# An Arginine and Its Neighbors: A Nanobody Meets a Mor Domain

An arginine projects from a helix of the Mor transcription activator domain-containing protein from Eubacteriales, sharing its patch of surface with lysines, a tyrosine and a phenylalanine. That patch is the target for this series of nanobody variants. All structures and binding effects here are computed, not measured in a laboratory.

Target sequence: MKYSNAYNVLPEDIVKIIQEYVNGEYLYIPRKEEAQKKWGENSGSRETLKRRNAEIYLKYMNGAVILDLAQEYYLSDKSIRRIISQQKKLIFKINTES

Starting nanobody: EVQLVESGGGVVQPGGSLRLSCAASGFTFSHNGMSWVRQAPGKGPEWVSWILDDGDDKFYADSVKGRFTISRDNSKNTLYLQMNSLRPEDTALYYCATDIISIELRLSSSQGTLVTVSS

Predicted complex (target, then binder):
Amino acid sequence: MKYSNAYNVLPEDIVKIIQEYVNGEYLYIPRKEEAQKKWGENSGSRETLKRRNAEIYLKYMNGAVILDLAQEYYLSDKSIRRIISQQKKLIFKINTES
Amino acid sequence: EVQLVESGGGVVQPGGSLRLSCAASGFTFSHNGMSWVRQAPGKGPEWVSWILDDGDDKFYADSVKGRFTISRDNSKNTLYLQMNSLRPEDTALYYCATDIISIELRLSSSQGTLVTVSS
């Protein structure tokens, strides 16, 4: 089983958020779907999109306005809202399962 | 200055209902997701519910699903929590929060609104 320091893998702001819920413990993060089902790649970009969406969420939590994020990232405001809701669902699911 | 003022708490019997309100000012209410958080005597804070800035998406803690409904009226800068089928374990001080202010700051700077469910 491989163990990594969260600071070596995740952006610092994400680690700070995790620490409000779990601190000084081991946390299992389930495997994401693997498989070669998508093609579609990608543009290499699945990791890049995940980082973009986390960045958008962190800016929002730090006070950025949804319309400004839409302009900055060249996305619709509905897309920004969907990103925010998806991130909130992930955080709440982690909390409710703990 | 951001201000959130909770109201609507009170004493009710088990099975009763209450509607909490949160009046917001000092920021653009319609730009932010909002939450309800509660703290029972002697316990840590517990997240209750969250609603997106336009009200299109909502989440609830498992302990309140089916009994509580979060809503908002952006034209009145007001957040609501309708609480039905209240139980003694719902007794707590209830706070509203916006996504851009930490819950720790809200708990230290707000009185909240007290809900007591007791026969």
């Amino acid at each position: 089983m491989k163990y990594s320091n969260a600071y070596n893998v995740l952006p610092e702001d994400i680690v700070k958020i995790i620490q409000e819920y779990v601190n000084g413990e081991y946390l299992y993060i389930p495997r994401k779907e693997e498989a070669q089902k998508k093609w579609g790649e990608n543009s290499g970009s699945r990791e890049t999109l995940k980082r973009r969406n986390a960045e958008i969420y962190l800016k929002y939590m730090n006070g950025a306005v949804i319309l400004d994020l839409a302009q900055e990232y060249y996305l619709s405001d509905k897309s920004i809202r969907r990103i925010i809701s998806q991130q909130k669902k992930l955080i709440f699911k982690i909390n409710t399962e703990s | 200055e951001v201000q959130l003022v909770e109201s609507g708490g009170g004493v009710v019997q088990p099975g009763g209902s209450l509607r909490l309100s949160c009046a917001a000012s000092g920021f653009t209410f319609s730009h932010n997701g909002m939450s309800w958080v509660r703290q029972a005597p002697g316990k840590g804070p517990e997240w209750v519910s969250w609603i997106l800035d336009d009200g299109d998406d909502k989440f609830y803690a498992d302990s309140v699903k089916g009994r509580f409904t979060i809503s908002r009226d952006n034209s009145k800068n007001t957040l609501y929590l309708q609480m039905n089928s209240l139980r003694p374990e719902d007794t707590a001080l209830y706070y509203c929060a916006t996504d851009i202010i930490s819950i720790e700051l809200r708990l230290s700077s707000s009185q909240g609104t007290l809900v007591t469910v007791s026969s």

Numbering runs sequentially along each chain rather than following an antibody scheme. Each round makes substitutions in the reference, the best binder so far, and is judged against it.

## Around Arg81 and Tyr60

Q: Round 1 changes asparagine 32 to serine, leucine 52 to serine and aspartate 53 to arginine. Asn32 grazes target Tyr60, while Leu52 and Asp53 lie against target Arg81, the aspartate forming a salt bridge. If the binder carried these substitutions, would binding get stronger?

A: No, it is predicted to weaken sharply, and no reliable bound arrangement emerges. Facing Arg81 with another positive charge is a plausible cause, though the three effects cannot be separated.

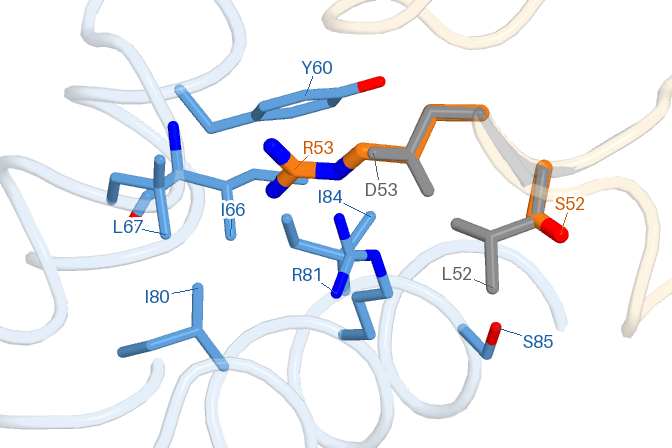
Aspartate 53 to arginine and leucine 52 to serine are overlaid on the earlier pose, with old side chains gray, new ones orange, and target residues including Arg81 and Ile84 blue. Only one of the repeated predictions is pictured each time, with dashes for its possible hydrogen bonds; the discussion ignores those that don't recur across predictions.

Q: Round 2 changes isoleucine 100 to glycine, removing a side chain that brushes target Tyr60, Met61 and Gly63. Does this variant lose affinity?

A: No, it gains predicted affinity and becomes the reference. Gly100 keeps only a faint touch on target Met61, so the contacts do not explain the gain.

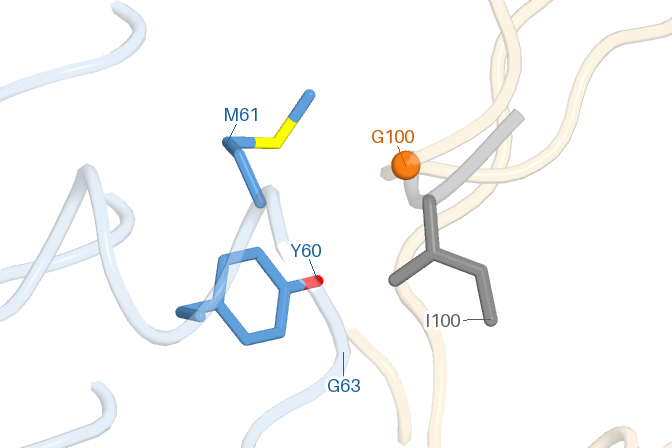
Isoleucine 100 to glycine appears beside target Tyr60, Met61 and Gly63.

## Along the helix from Arg81 to Phe92

Q: Binder Trp50 rests across target Ile84, Ser85, Lys88 and Phe92. With tryptophan 50 to methionine in round 3, does the binder become less sticky?

A: Yes, far less sticky in the prediction, which finds no convincing placement. Methionine is hydrophobic too, but its thin, flexible chain probably cannot cover the helix as a broad, rigid ring does.

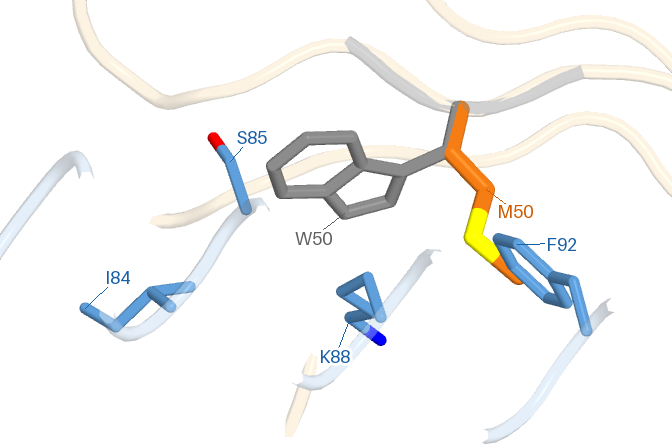
Tryptophan 50 to methionine is overlaid on the earlier pose near target Ile84, Ser85, Lys88 and Phe92.

Q: Round 4 combines histidine 31 to serine, aspartate 53 to histidine and leucine 105 to glutamate. His31 leans on target Val65, Asp53 pairs with target Arg81, and Leu105 has no lasting contact. Would binding be worse or better?

A: Much worse, as modelled, with no dependable pose. Losing the charge at position 53 may be responsible, but this round does not isolate it.

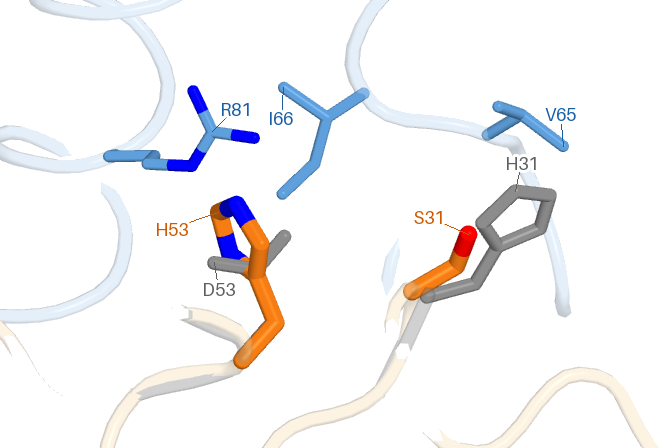
Aspartate 53 to histidine and histidine 31 to serine are overlaid on the earlier pose near target Val65, Ile66 and Arg81.

Q: Binder Leu52 presses against target Arg81, and Asp54 forms a salt bridge to it. Is binding gained or reduced in round 5, with leucine 52 to glutamate and aspartate 54 to tryptophan?

A: Predicted binding is greatly reduced, and the binder's position becomes uncertain. A new acid at 52 apparently cannot make up for losing both a nonpolar contact and the existing acid, and tryptophan's bulk may add to the cost.

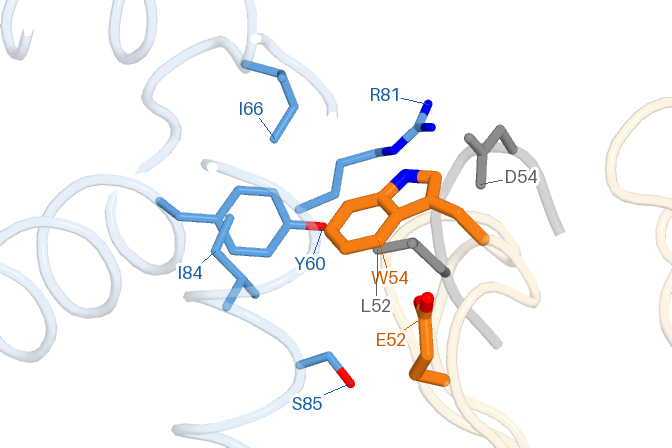
Aspartate 54 to tryptophan and leucine 52 to glutamate appear with target Arg81, Ile84 and Ser85.

Q: Binder Phe59 sits against target Lys88, Lys89 and Phe92. Can round 6, phenylalanine 59 to leucine, out-bind the reference?

A: No, it roughly ties in the prediction, so Phe59 stays. Leucine reaches the same residues, suggesting that the target's ring and the hydrocarbon stems of its lysines accept a nonpolar partner that is not aromatic.

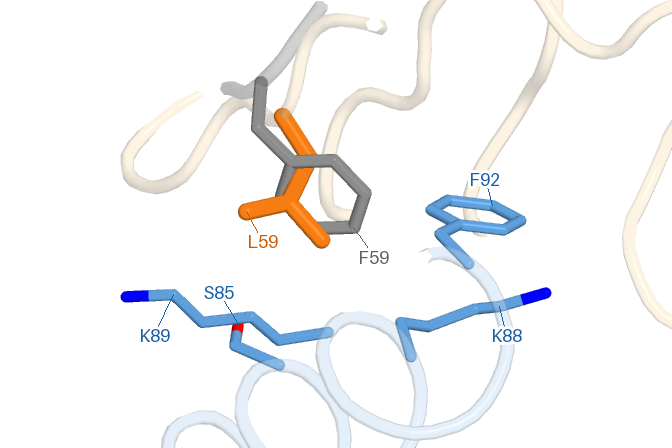
Phenylalanine 59 to leucine appears with target Ser85, Lys88, Lys89 and Phe92.

Q: Round 7 makes one substitution, aspartate 53 to histidine, at a residue that touches target Arg81 and pairs with its charge. Would binding get stronger?

A: No, it is expected to weaken greatly, and no clear pose results. Histidine is larger and mostly neutral, so the missing salt bridge is a likely reason. This substitution alone could account for round 4.

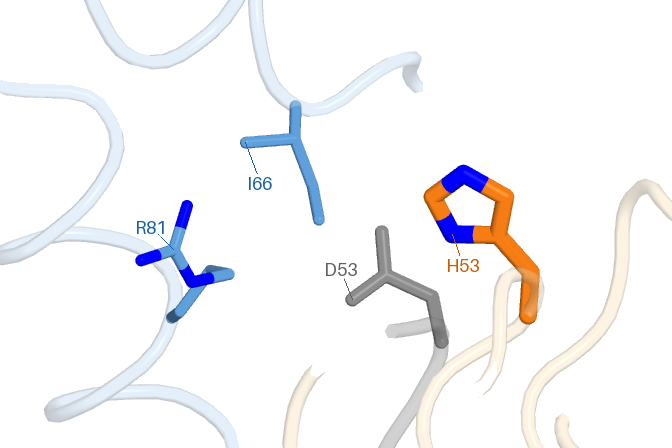
Aspartate 53 to histidine appears beside target Ile66 and Arg81.

Q: Round 8 changes aspartate 53 to glutamine and phenylalanine 59 to glutamate. Asp53 bridges to target Arg81, and Phe59 meets target Lys88, Lys89 and Phe92. Does the variant lose affinity?

A: Yes, much of its predicted affinity is lost, leaving no trustworthy contacts to inspect. Glutamine cannot form a salt bridge, and glutamate may suit target Phe92 poorly despite the nearby lysines. Either could be to blame.

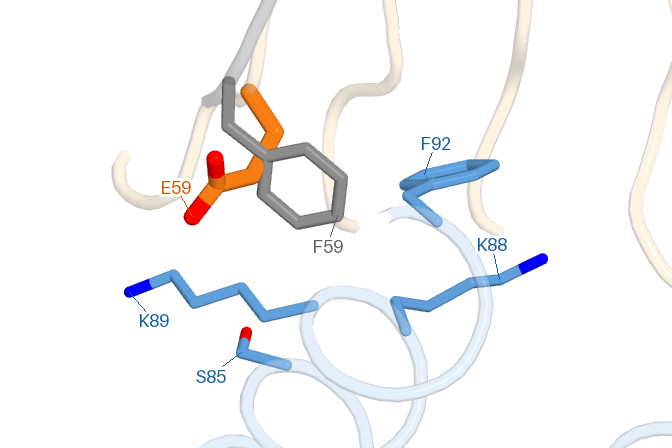
Phenylalanine 59 to glutamate is overlaid on the earlier pose near target Lys88, Lys89 and Phe92.

## Between the helices and the Gly63 loop

Q: Binder Asp54 pairs with target Arg81. Binder Asp99 nestles against target Tyr60 and Met61, hydrogen bonds to that tyrosine and forms a salt bridge with target Lys88. With aspartate 54 to threonine and aspartate 99 to methionine in round 9, is the binder less sticky?

A: Yes, it is computed to be far less sticky and has no well-defined placement. Both substitutions remove an acid facing a basic residue, which probably explains the combined loss.

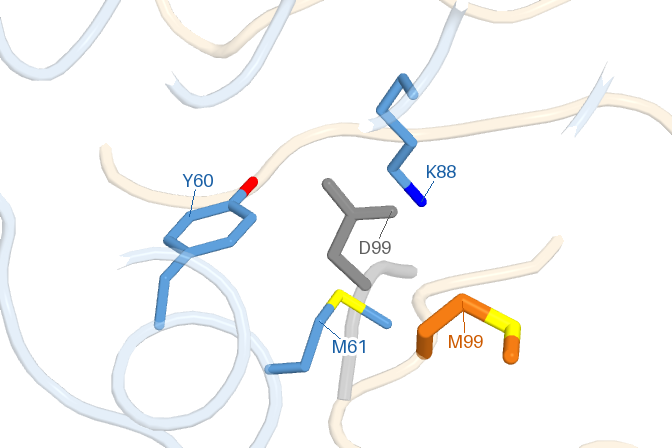
Aspartate 99 to methionine is overlaid on the earlier pose near target Tyr60, Met61 and Lys88.

Q: Binder Asn32 only skims target Tyr60, and Leu52 rests on target Arg81. Would round 10, asparagine 32 to tyrosine with leucine 52 to isoleucine, make binding worse or better?

A: Better, by prediction, and both substitutions enter the reference. The binder shifts: Tyr32 lies on target Gly63 and hydrogen bonds to its backbone, while Ile52 reaches target Ile84 as well as Arg81. Asp53 gains packing against target Ile66, and Asp54 against target Arg81.

Glycine leaves its backbone accessible to a flat ring, and isoleucine offers leucine's greasiness in a different shape. The fit seems closer overall, though neither substitution can take sole credit.

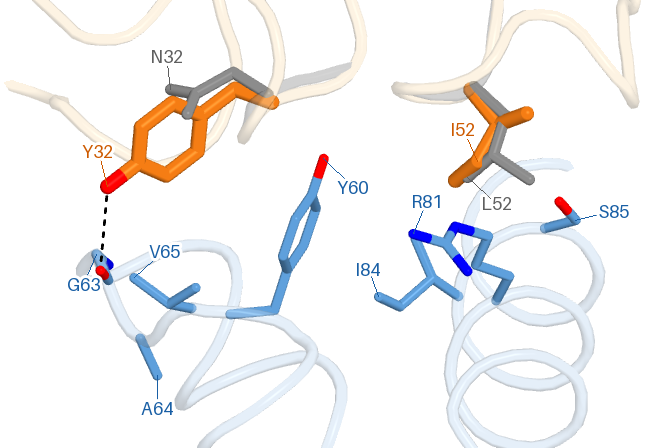
Leucine 52 to isoleucine and asparagine 32 to tyrosine appear near target Gly63, Arg81 and Ile84, with the old binder overlaid on the new pose.

Q: Binder Phe59 now touches target Ser85, Lys89 and Phe92, while Arg106 has no consistent partner. Is binding gained or reduced in round 11, with phenylalanine 59 to lysine and arginine 106 to aspartate?

A: Modelled binding is sharply reduced, with no credible complex. A lysine at 59 may be repelled by target Lys89, although the charge reversal at 106 could also act indirectly.

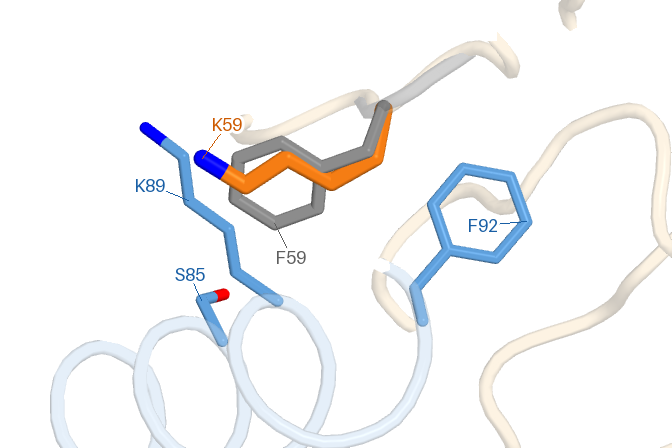
Phenylalanine 59 to lysine is overlaid on the earlier pose near target Ser85, Lys89 and Phe92.

Q: Round 12 changes tyrosine 32 to alanine and glycine 33 to alanine. Tyr32 covers and hydrogen bonds to target Gly63, and the backbone of Gly33 hydrogen bonds to target Tyr60. Can this variant out-bind the reference?

A: No, it is predicted to fall far short. Ala32 makes no stable contact, and Ala33 merely grazes target Tyr60. The pose moves, and packing is lost between Ile52 and target Ile84, Asp53 and target Ile66, and Asp99 and target Met61. The missing ring, the added methyl group or both may unseat the wider interface.

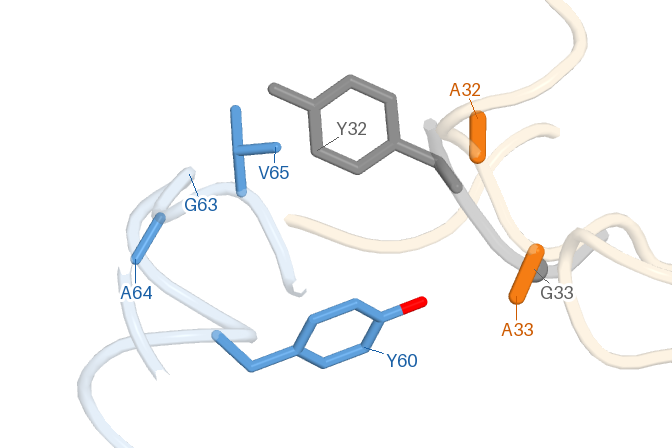
Tyrosine 32 to alanine and glycine 33 to alanine appear with target Tyr60, Gly63, Ala64 and Val65.

## The rim and the charged center

Q: Round 13 brings aspartate 56 to serine, glycine 100 to isoleucine and isoleucine 103 to leucine. Asp56 and Ile103 have no regular target contact, and Gly100 lightly touches target Tyr60, Met61, Asn62 and Gly63. If the binder carried all three, would binding get stronger?

A: Yes, it is predicted to strengthen, and this variant becomes the reference. Ser56 brushes target Arg81, Ile100 skims target Tyr60, Met61 and Gly63, and Leu103 finds no steady partner. Such faint contacts do not explain the gain. Position 100 also reverses round 2, so its effect may depend on context or be outweighed by the other substitutions.

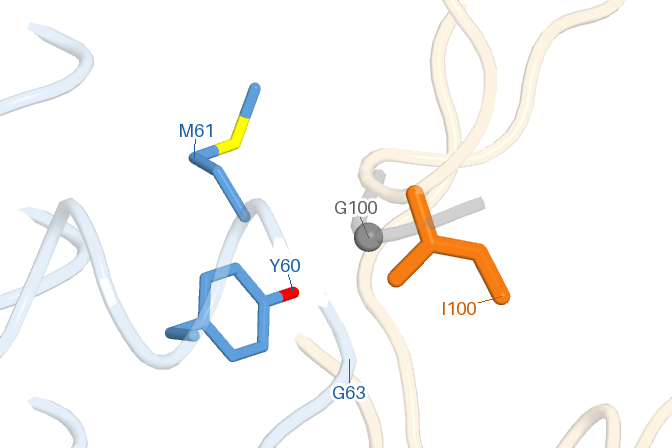
Glycine 100 to isoleucine appears beside target Tyr60, Met61 and Gly63.

Q: Round 14 combines aspartate 53 to lysine, phenylalanine 59 to threonine and aspartate 99 to isoleucine. Asp53 meets target Ile66 and Arg81, Phe59 meets target Lys89 and Phe92, and Asp99 engages target Tyr60, Met61 and Lys88. Does the variant lose affinity?

A: Yes, computed affinity drops steeply, and the pose is unresolved. Removing salt-bridging acids, placing a positive charge by target Arg81 and shrinking a nonpolar contact could all contribute.

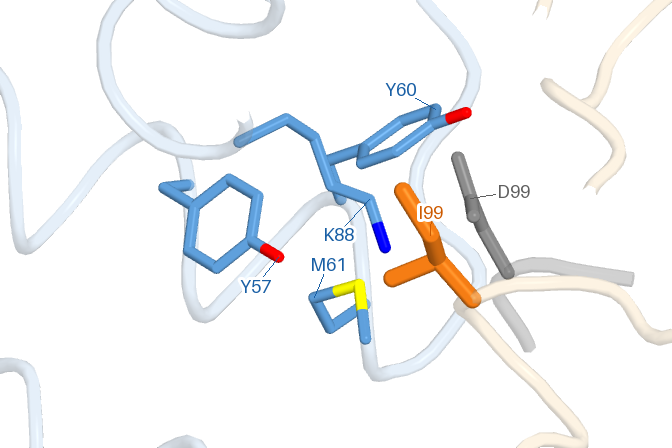
Aspartate 99 to isoleucine is overlaid on the earlier pose near target Tyr60, Met61 and Lys88.

Q: Round 15 changes tyrosine 32 to arginine, isoleucine 52 to arginine and aspartate 99 to glycine. Tyr32 contacts target Tyr60 and Gly63, Ile52 contacts target Arg81 and Ile84, and Asp99 links target Tyr60, Met61 and Lys88. Does the binder become less sticky?

A: Yes, much less so in the prediction, which cannot place it reliably. Adding arginines and removing an acid probably works against this basic surface, while also disturbing the packing.

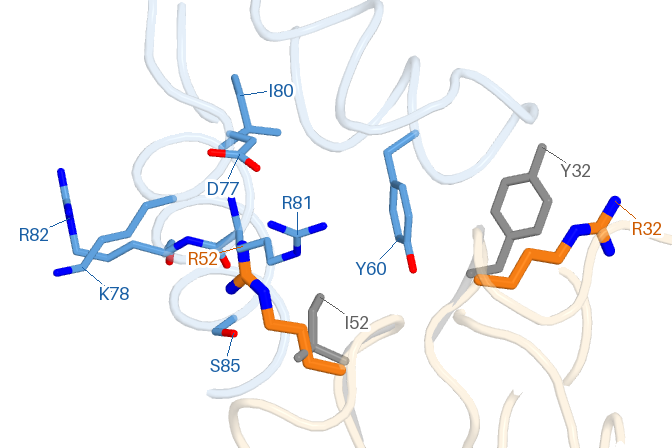
Tyrosine 32 to arginine and isoleucine 52 to arginine are overlaid on the earlier pose near target Tyr60, Asp77 and Arg81.

Q: Binder Asp53 lies against target Ile66 and forms its salt bridge with target Arg81. Would round 16, aspartate 53 to tyrosine, make binding worse or better?

A: Far worse, as modelled, with no settled arrangement. Like histidine, tyrosine puts a bulky, uncharged ring where a compact acid seems to be needed.

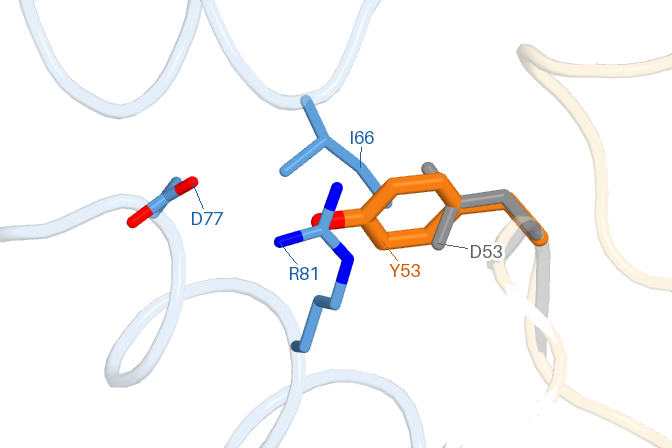
Aspartate 53 to tyrosine appears with target Ile66, Asp77 and Arg81.

## The whole interface

The best design is the round 13 variant, predicted to bind far better than the start, with moderate confidence in its modelled interface. It differs from the start at Tyr32, Ile52, Ser56 and Leu103.

Final nanobody: EVQLVESGGGVVQPGGSLRLSCAASGFTFSHYGMSWVRQAPGKGPEWVSWIIDDGSDKFYADSVKGRFTISRDNSKNTLYLQMNSLRPEDTALYYCATDIISLELRLSSSQGTLVTVSS

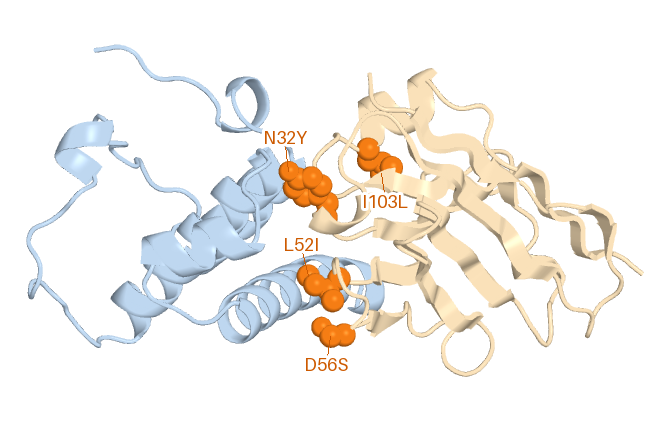
The final complex shows the target in pale blue and the binder in pale orange, with side chains that differ from the start as orange spheres.

The predictions favor compact acids facing the target's positive charges: binder Asp53 and Asp54 at target Arg81, and Asp99 between target Tyr60 and Lys88. The evidence is firmest for Asp53, since the other two change only in combinations.

Around those acids, they favor close packing. Binder Trp50 supplies a broad ring across the helix, and either phenylalanine or leucine serves at 59. Tyr32 by the target's Gly63 loop and Ile52 by its Ile84 are favored as a pair, with Gly33 keeping a backbone hydrogen bond to target Tyr60. Binder His31, Trp47 and Asp57 also contact the target, but their individual importance is untested, and position 100 shows no consistent preference.

The predictions argue against replacing the acid at 53 or trading the ring at 50 for a slender chain. More tentatively, because the evidence comes from combined substitutions, they disfavor alanines at 32 and 33, charged or polar residues at 52 and 59, and new positive charges facing this already basic site.